# Editing a nanobody against the nitroimidazole reductase NimA

The target was the nitroimidazole reductase NimA from Intrasporangiaceae.

Target sequence: MERIQPLSTEECLQLLSTSSVGRIAVTRDALPIILPVNYALDGGSVLIRTTDGAILRAARAGGAVVAFEVDNLDESTMTGWSVLITGTLREVTAVSAVLRAEQLPLAPWAGGDRRHFVRITPGILSGRRVLAEEVVASQHASH

Starting nanobody, numbered sequentially rather than by an antibody scheme: QVQLQESGGGLVQPGGSLRLSCAASGTIIEDYIMGWYRQAPGKERELVASIFPDGNTDYAESVEGRFTISRDNVKNTLYLQMNSLKPEDTAMYYCRDLTGGSWGQGTQVTVSS

Backbone model:
């Protein structure tokens, strides 16, 4: 039995809906930067409230391709799941869209201008689940 | 509020073709992962095709090569072209944003000789 199982798109979306913190990877001055962000799902897209200059610059550059990752890993059992989105990052600028984004449960804890929202529109969505190792398969691996 | 209206189903002989449509309002389908689901009598709904905002598509193994999902972003309409239809494709078909929401009435596809 393989320890790593792929997740369907639907499973990935369900898991994303159970969390509120993820990691965005952007490029800044030709260097990869990974930043923790608070997020919400909006119709399969990832919505982020941010004041971070690297995120905003990437979003304003006309749709930079970014990676976004969410996971839930249990170190004591070495099990859990991860979901990866590769998609296009854009700033939310239309007034009606900003007003709708303000209704989402996004924490404004970073300070600064609370009206900056960016959206990751998914192009690729993949995920995996890491299962318990079956080494002690004296076979009490039961349901 | 988001509303999705399926149409284009019908009765067709094996080997035939149908094109399903899903007219959307209250949302911009280009921004979402959209899909076609089907539910045969006595079975659970299953996702048969999906399309991502960037145009990437995914298909269930049972329909790959026979079905094509597409969209018209000007008309805000999702399509499912179904070719080489088989009796096992008989089901109620639904379109939906993959994150959920209410199911519509669907459109019935019946493949019988």

All structures and outcomes below were computed from models of the binding interface, not measured.

## Round 1: D54N

In the binder's CDR2, D54 rested against target G123. The D54N variant was predicted to outperform the starting design and became the incumbent. N54 kept the contact and added a hydrogen bond to the G123 backbone. An amide can donate a hydrogen bond where a carboxylate cannot, which probably explained the gain.

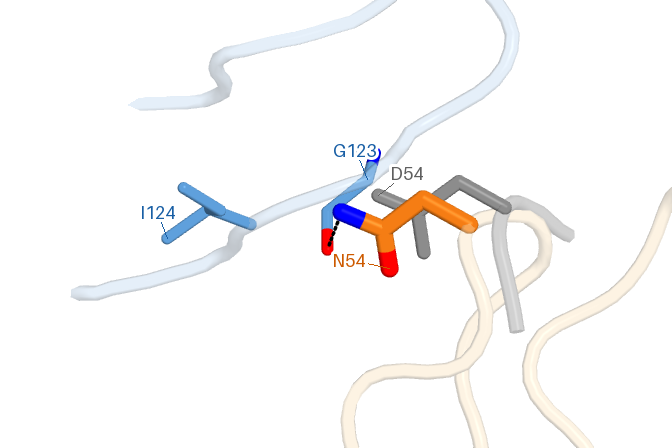
D54N beside target G123 and I124, with the old side chain gray, the new one orange and target residues blue. Each close-up shows one of several predicted models, with close polar atoms joined by dashes; the text counts only contacts that most of the models share.

## Round 2: I33R

I33, in CDR1, lay against target T9, L13 and P122. With I33R, predicted binding dropped steeply, and the incumbent stayed. The variant could not be placed reliably on the target. A long, charged side chain was probably ill suited to this largely nonpolar patch.

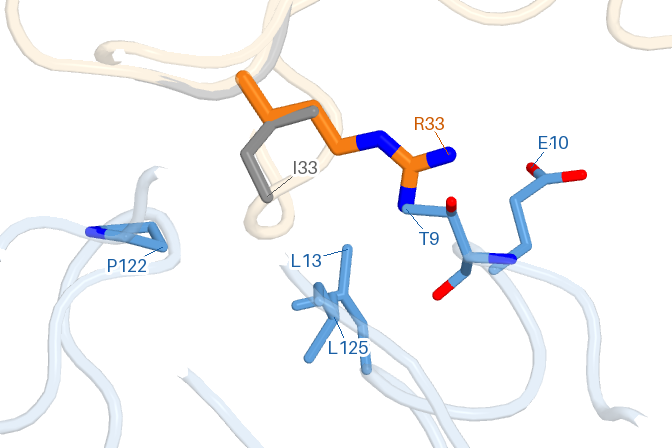
I33R, overlaid on the earlier design's pose, with target T9, E10, L13, P122 and L125.

## Round 3: I33V/N54R

This pair shortened I33, which touched target T9, L13 and P122, and replaced N54, the partner of target G123. I33V/N54R was expected to make the binder far less potent than the incumbent and was discarded. No dependable complex emerged. Either thinner packing or the loss of the amide could have been responsible.

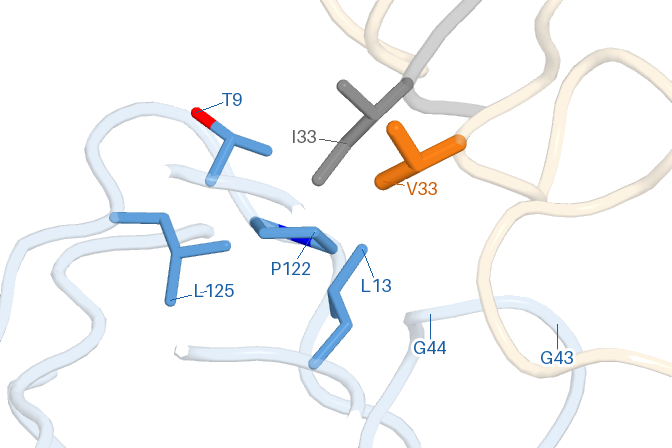
I33V among target T9, L13, G43, G44, P122 and L125.

## Round 4: D97T/L98F

In CDR3, D97 grazed target G43, while L98 leaned on T9 and L13 in a target helix. The D97T/L98F variant fell far short of the incumbent in predicted binding and was set aside. Its position on the target was uncertain. The aromatic ring may have crowded the helix, but this round could not separate the edits.

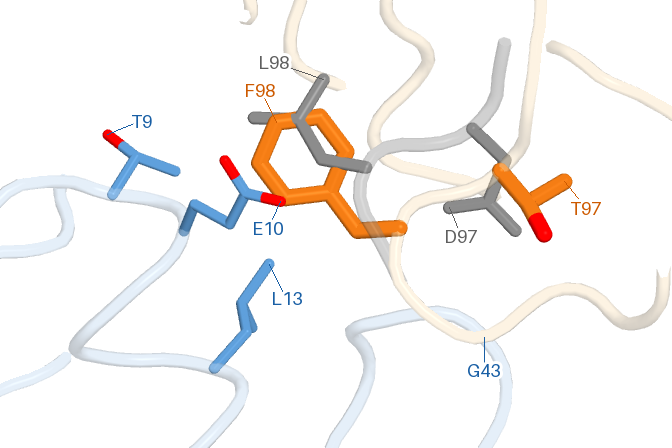
D97T/L98F with target T9, E10, L13 and G43.

## Round 5: N56P

N56, in CDR2, formed a hydrogen bond with the backbone of target G123. Given N56P, modelled binding rose sharply, and the edit joined D54N in the incumbent.

Proline gave up that bond and only brushed G123. The gains appeared in CDR1, where T27 formed a hydrogen bond with target R100, and D31 packed against target R119 and bonded through its backbone to target S45. Proline restricts the backbone, so it may have settled CDR2 in a shape that seated the whole binder better; its own contacts did not explain the result.

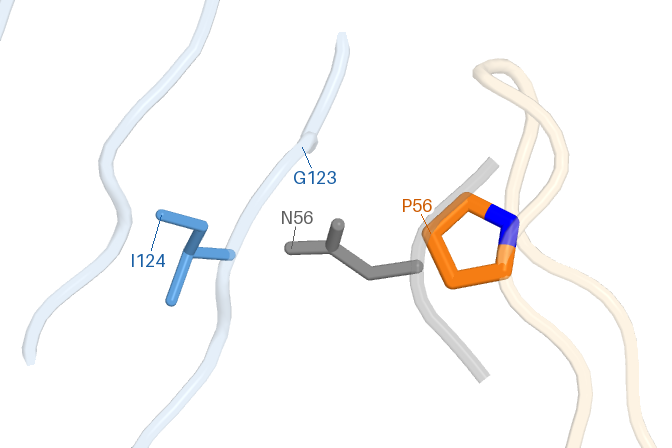
N56P beside target G123 and I124.

## Round 6: Y32V

Y32, in CDR1, lay against target D42 and G43 and was hydrogen-bonded to D42. Y32V was predicted to leave the binder much less potent, so tyrosine remained. No trustworthy binding arrangement was found. Valine has neither a broad ring nor a hydrogen-bonding side chain, and probably could fill neither role.

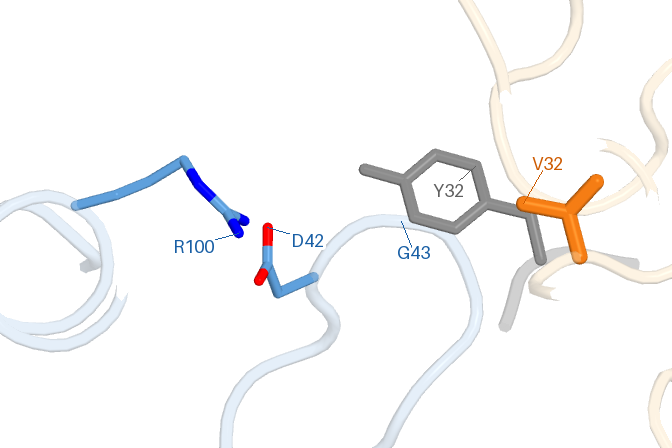
Y32V with target D42, G43 and R100.

## Round 7: D97Q

Binder D97 made only glancing contact with target G43. In the models, the D97Q variant underperformed the incumbent by a wide margin and was not kept. Q97 touched G43 just as lightly, but binder T27 lost its bond to target R100, and binder D31 lost its packing against target R119 and its bond to T121. The aspartate may therefore have supported the binding loops indirectly.

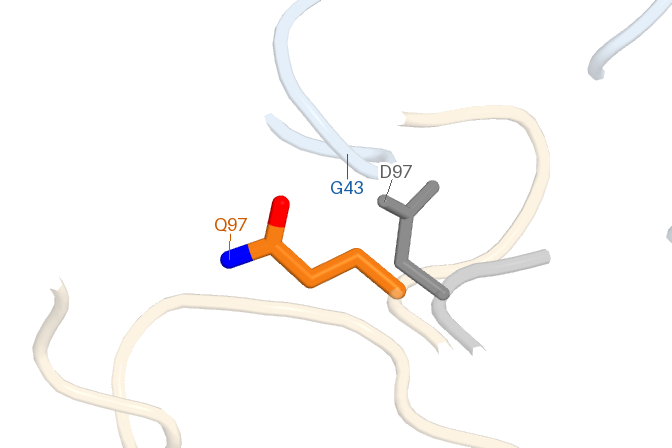
D97Q near target G43.

## Round 8: T27I

T27, in CDR1, was hydrogen-bonded to R100 in a target helix. Computed binding fell heavily with T27I, and the incumbent stood. The variant had no reliable placement. Isoleucine is branched like threonine but lacks its hydroxyl, so the loss of that polar contact was a plausible cause.

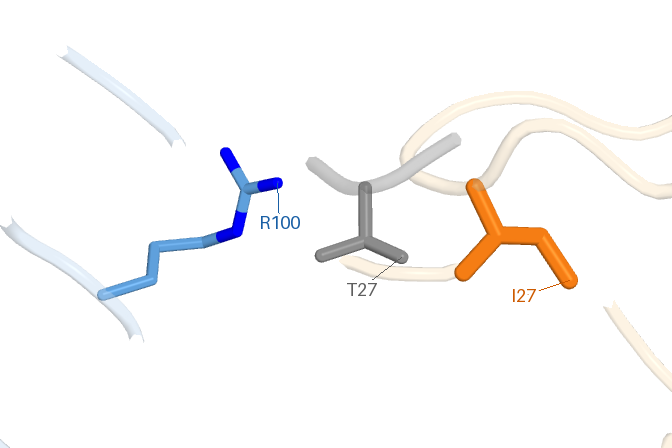
T27I near target R100.

## Round 9: Y32W/T99Q

Binder Y32 bonded to target D42 and covered D42 and G43, while T99, in CDR3, touched target L13 and G43. The Y32W/T99Q variant was predicted to be more potent than the incumbent, and both edits were carried forward.

W32 preserved the packing and formed a hydrogen bond with the D42 backbone. Q99 lay against target L41 and G43 and bonded to the backbone of G43 and G44, although binder D31 lost its backbone bond to target S45. Glycines leave a loop's main chain accessible, which probably suited glutamine's long reach and terminal amide. Neither edit could be credited alone.

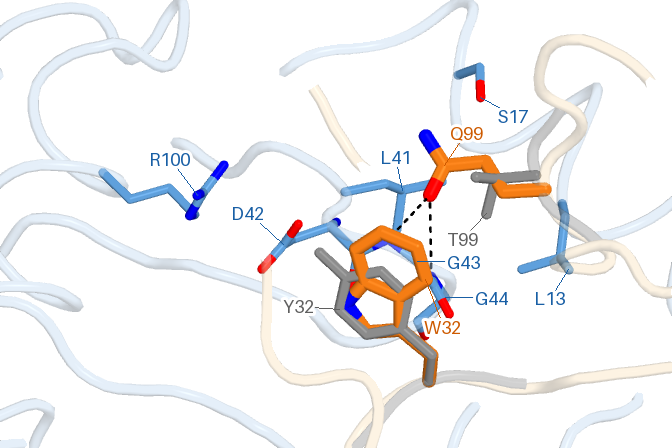
Y32W/T99Q with target L13, S17, L41, D42, G43, G44 and R100.

## Round 10: F52L

F52, in CDR2, spanned target T9, P122, G123 and L125. The F52L variant trailed the incumbent in predicted binding and was dropped. L52 retained only the G123 contact, though binder D31 regained its backbone bond to target S45. Leucine is nonpolar but was apparently too small to bridge the target's helix and strand.

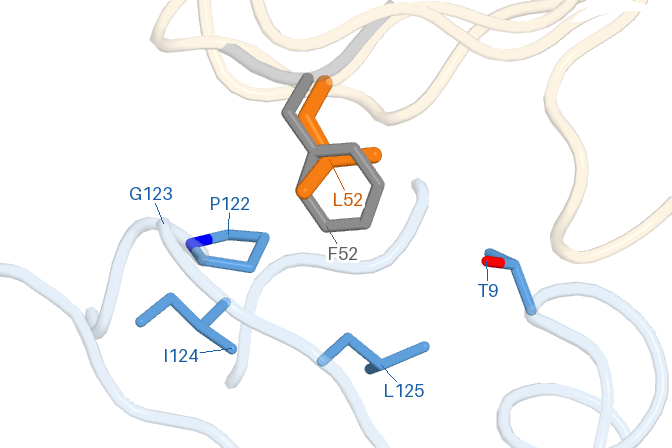
F52L with target T9, P122, G123, I124 and L125.

## Round 11: T27Q/F52N

Binder T27 bonded to target R100, and the F52 ring covered target T9, P122, G123 and L125. With T27Q/F52N, modelled binding declined sharply, and neither edit was retained. Q27 scarcely reached R100, and N52 exchanged the ring's packing for a hydrogen bond to the G123 backbone. Binder D31 again recovered its bond to target S45. These polar gains apparently could not offset the combined losses.

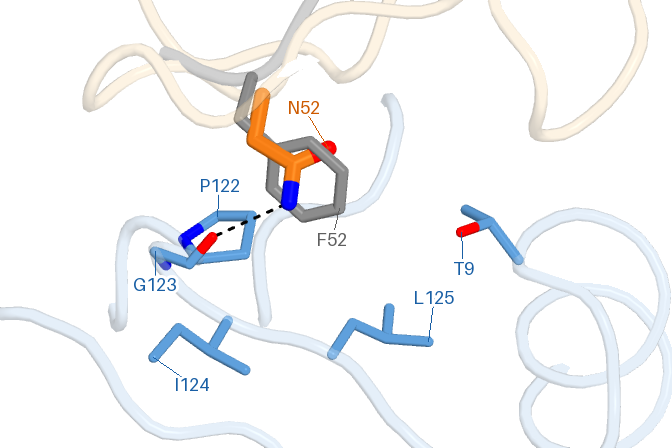
F52N with target T9, P122, G123, I124 and L125.

## Round 12: P53D

P53, in CDR2, nestled against target T121 and P122. P53D was expected to weaken binding greatly, and the incumbent was unchanged. The models gave no clear bound position. Aspartate may have loosened the loop while placing a charge where a compact nonpolar ring had fitted.

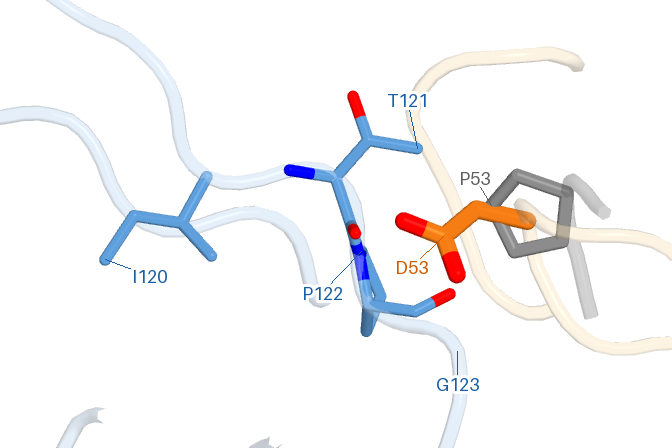
P53D, overlaid on the earlier design's pose, with target I120, T121, P122 and G123.

## Round 13: F52Q/Q99M

Binder F52 contacted target T9, P122, G123 and L125, while Q99 touched target L41 and bonded to the G43 and G44 backbone. The F52Q/Q99M variant was predicted to bind far less well than the incumbent and was rejected. Its contacts could not be assigned reliably. The pair removed an aromatic face at one site and a hydrogen-bonding amide at the other, and either loss might have sufficed.

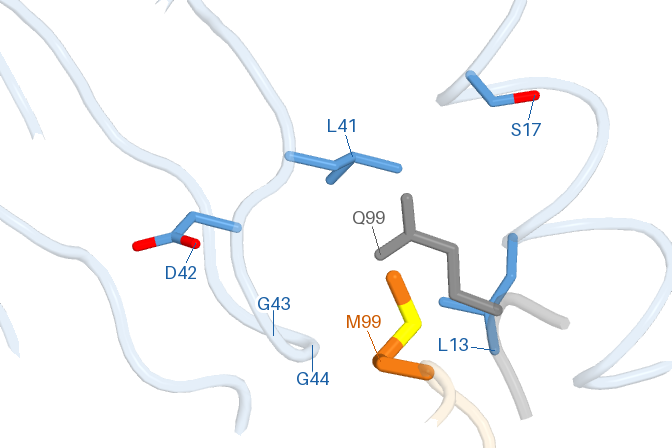
Q99M with target L13, S17, L41, D42, G43 and G44.

## Round 14: W32Y/L98Y

Binder W32 engaged target D42 and G43, and L98 now rested on target T9 and E10. Given W32Y/L98Y, computed binding plunged, and the incumbent held. No convincing complex was obtained. Tyrosine had served at position 32 in earlier incumbents, so suspicion fell more on the bulkier residue at 98, though the reversal could have contributed.

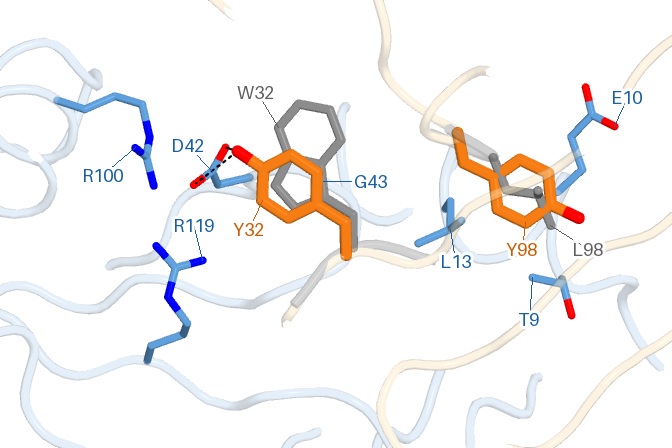
W32Y/L98Y with target T9, E10, L13, D42, G43, R100 and R119.

## Round 15: D31P

D31, in CDR1, packed against target R119 and T121, forming a salt bridge with the former and a hydrogen bond with the latter. D31P made the binder far less potent in the prediction and was not adopted. P31 merely skimmed target G43, S45, R119, T121 and P122. Losing the carboxylate probably released this polar anchor, and proline may also have distorted the loop.

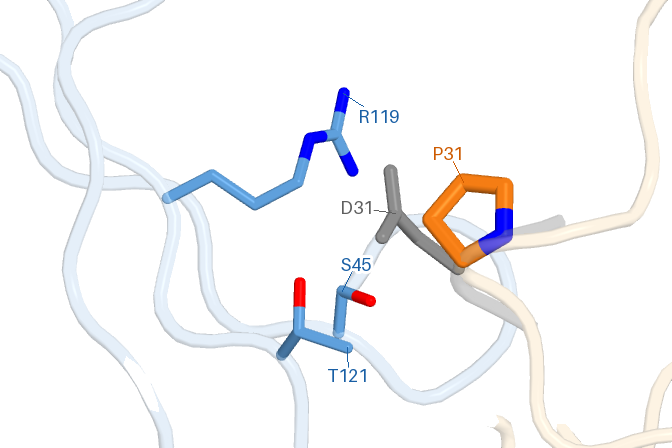
D31P with target S45, R119 and T121.

## Round 16: L98F

Binder L98, in contact with target T9 and E10, was changed alone. The L98F variant lagged far behind the incumbent in modelled binding, so leucine stayed. The variant's placement was again uncertain. Together with rounds 4 and 14, this suggested that a rigid aromatic ring at 98 fitted poorly against the target helix.

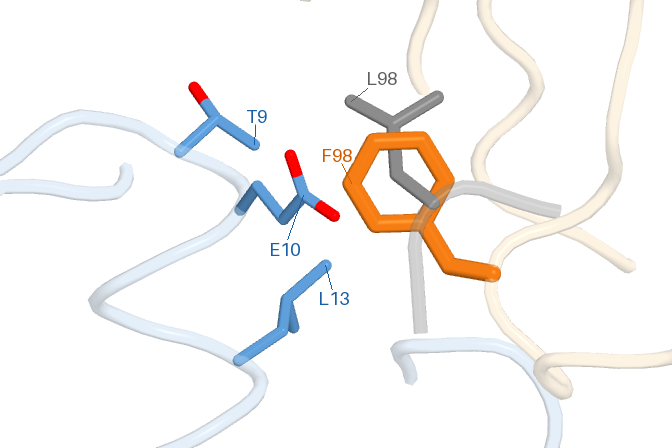
L98F beside target T9, E10 and L13.

## Round 17: G26S/P53I

G26, in CDR1, had no consistent target contact, whereas binder P53 sat against target T121 and P122. With G26S/P53I, predicted binding dropped severely, and both edits were discarded. No reliable bound structure resulted. As in round 12, removing the proline may have disturbed CDR2, although a need for glycine's flexibility at 26 could not be excluded.

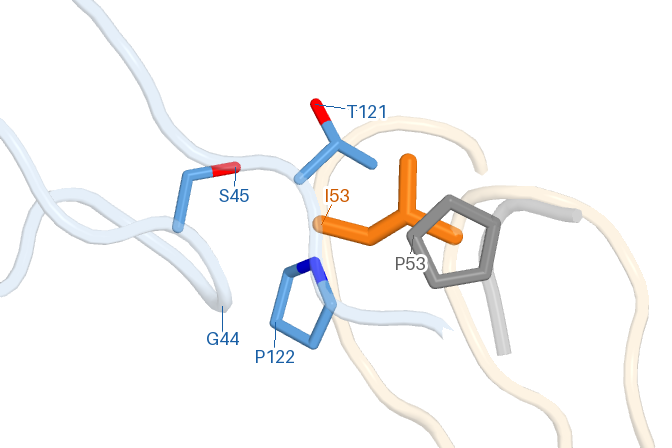
P53I with target G44, S45, T121 and P122.

## The resulting design and the target's preferences

The best design was the incumbent from round 9, carrying Y32W/D54N/N56P/T99Q. It was predicted to bind far better than the starting nanobody, and its interface was modelled with confidence.

Final sequence: QVQLQESGGGLVQPGGSLRLSCAASGTIIEDWIMGWYRQAPGKERELVASIFPNGPTDYAESVEGRFTISRDNVKNTLYLQMNSLKPEDTAMYYCRDLQGGSWGQGTQVTVSS

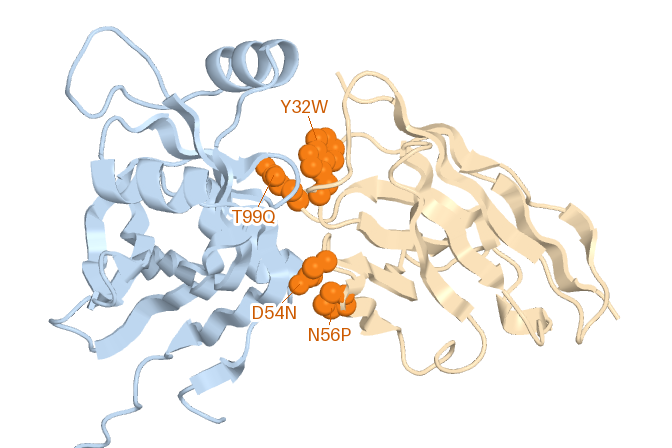
The whole final complex, with the target pale blue, the binder pale orange and side chains that differ from the start as orange spheres.

On the target's helix at T9 to L13 and its strand at T121 to L125, the predictions favored closely fitted nonpolar side chains from the binder: isoleucine at 33, a broad phenylalanine ring at 52, proline at 53 and leucine at 98. Around target L41 to G44, they favored a hydrogen-bonding aromatic at binder position 32 together with a glutamine at 99 that could reach the backbone.

The favored polar anchors were binder T27 for target R100 and an acidic D31 for target R119 and T121. Framework Y37 also bonded to target E10 but was never edited. Binder N54, P56 and D97 were preferred despite having no steady contact in the final complex, perhaps because they helped shape the loops.

The predictions argued against arginine at binder position 33, aspartate at 53, aromatics at 98, smaller side chains at 32 or 52, and the removal of the polar groups at 27 and 31.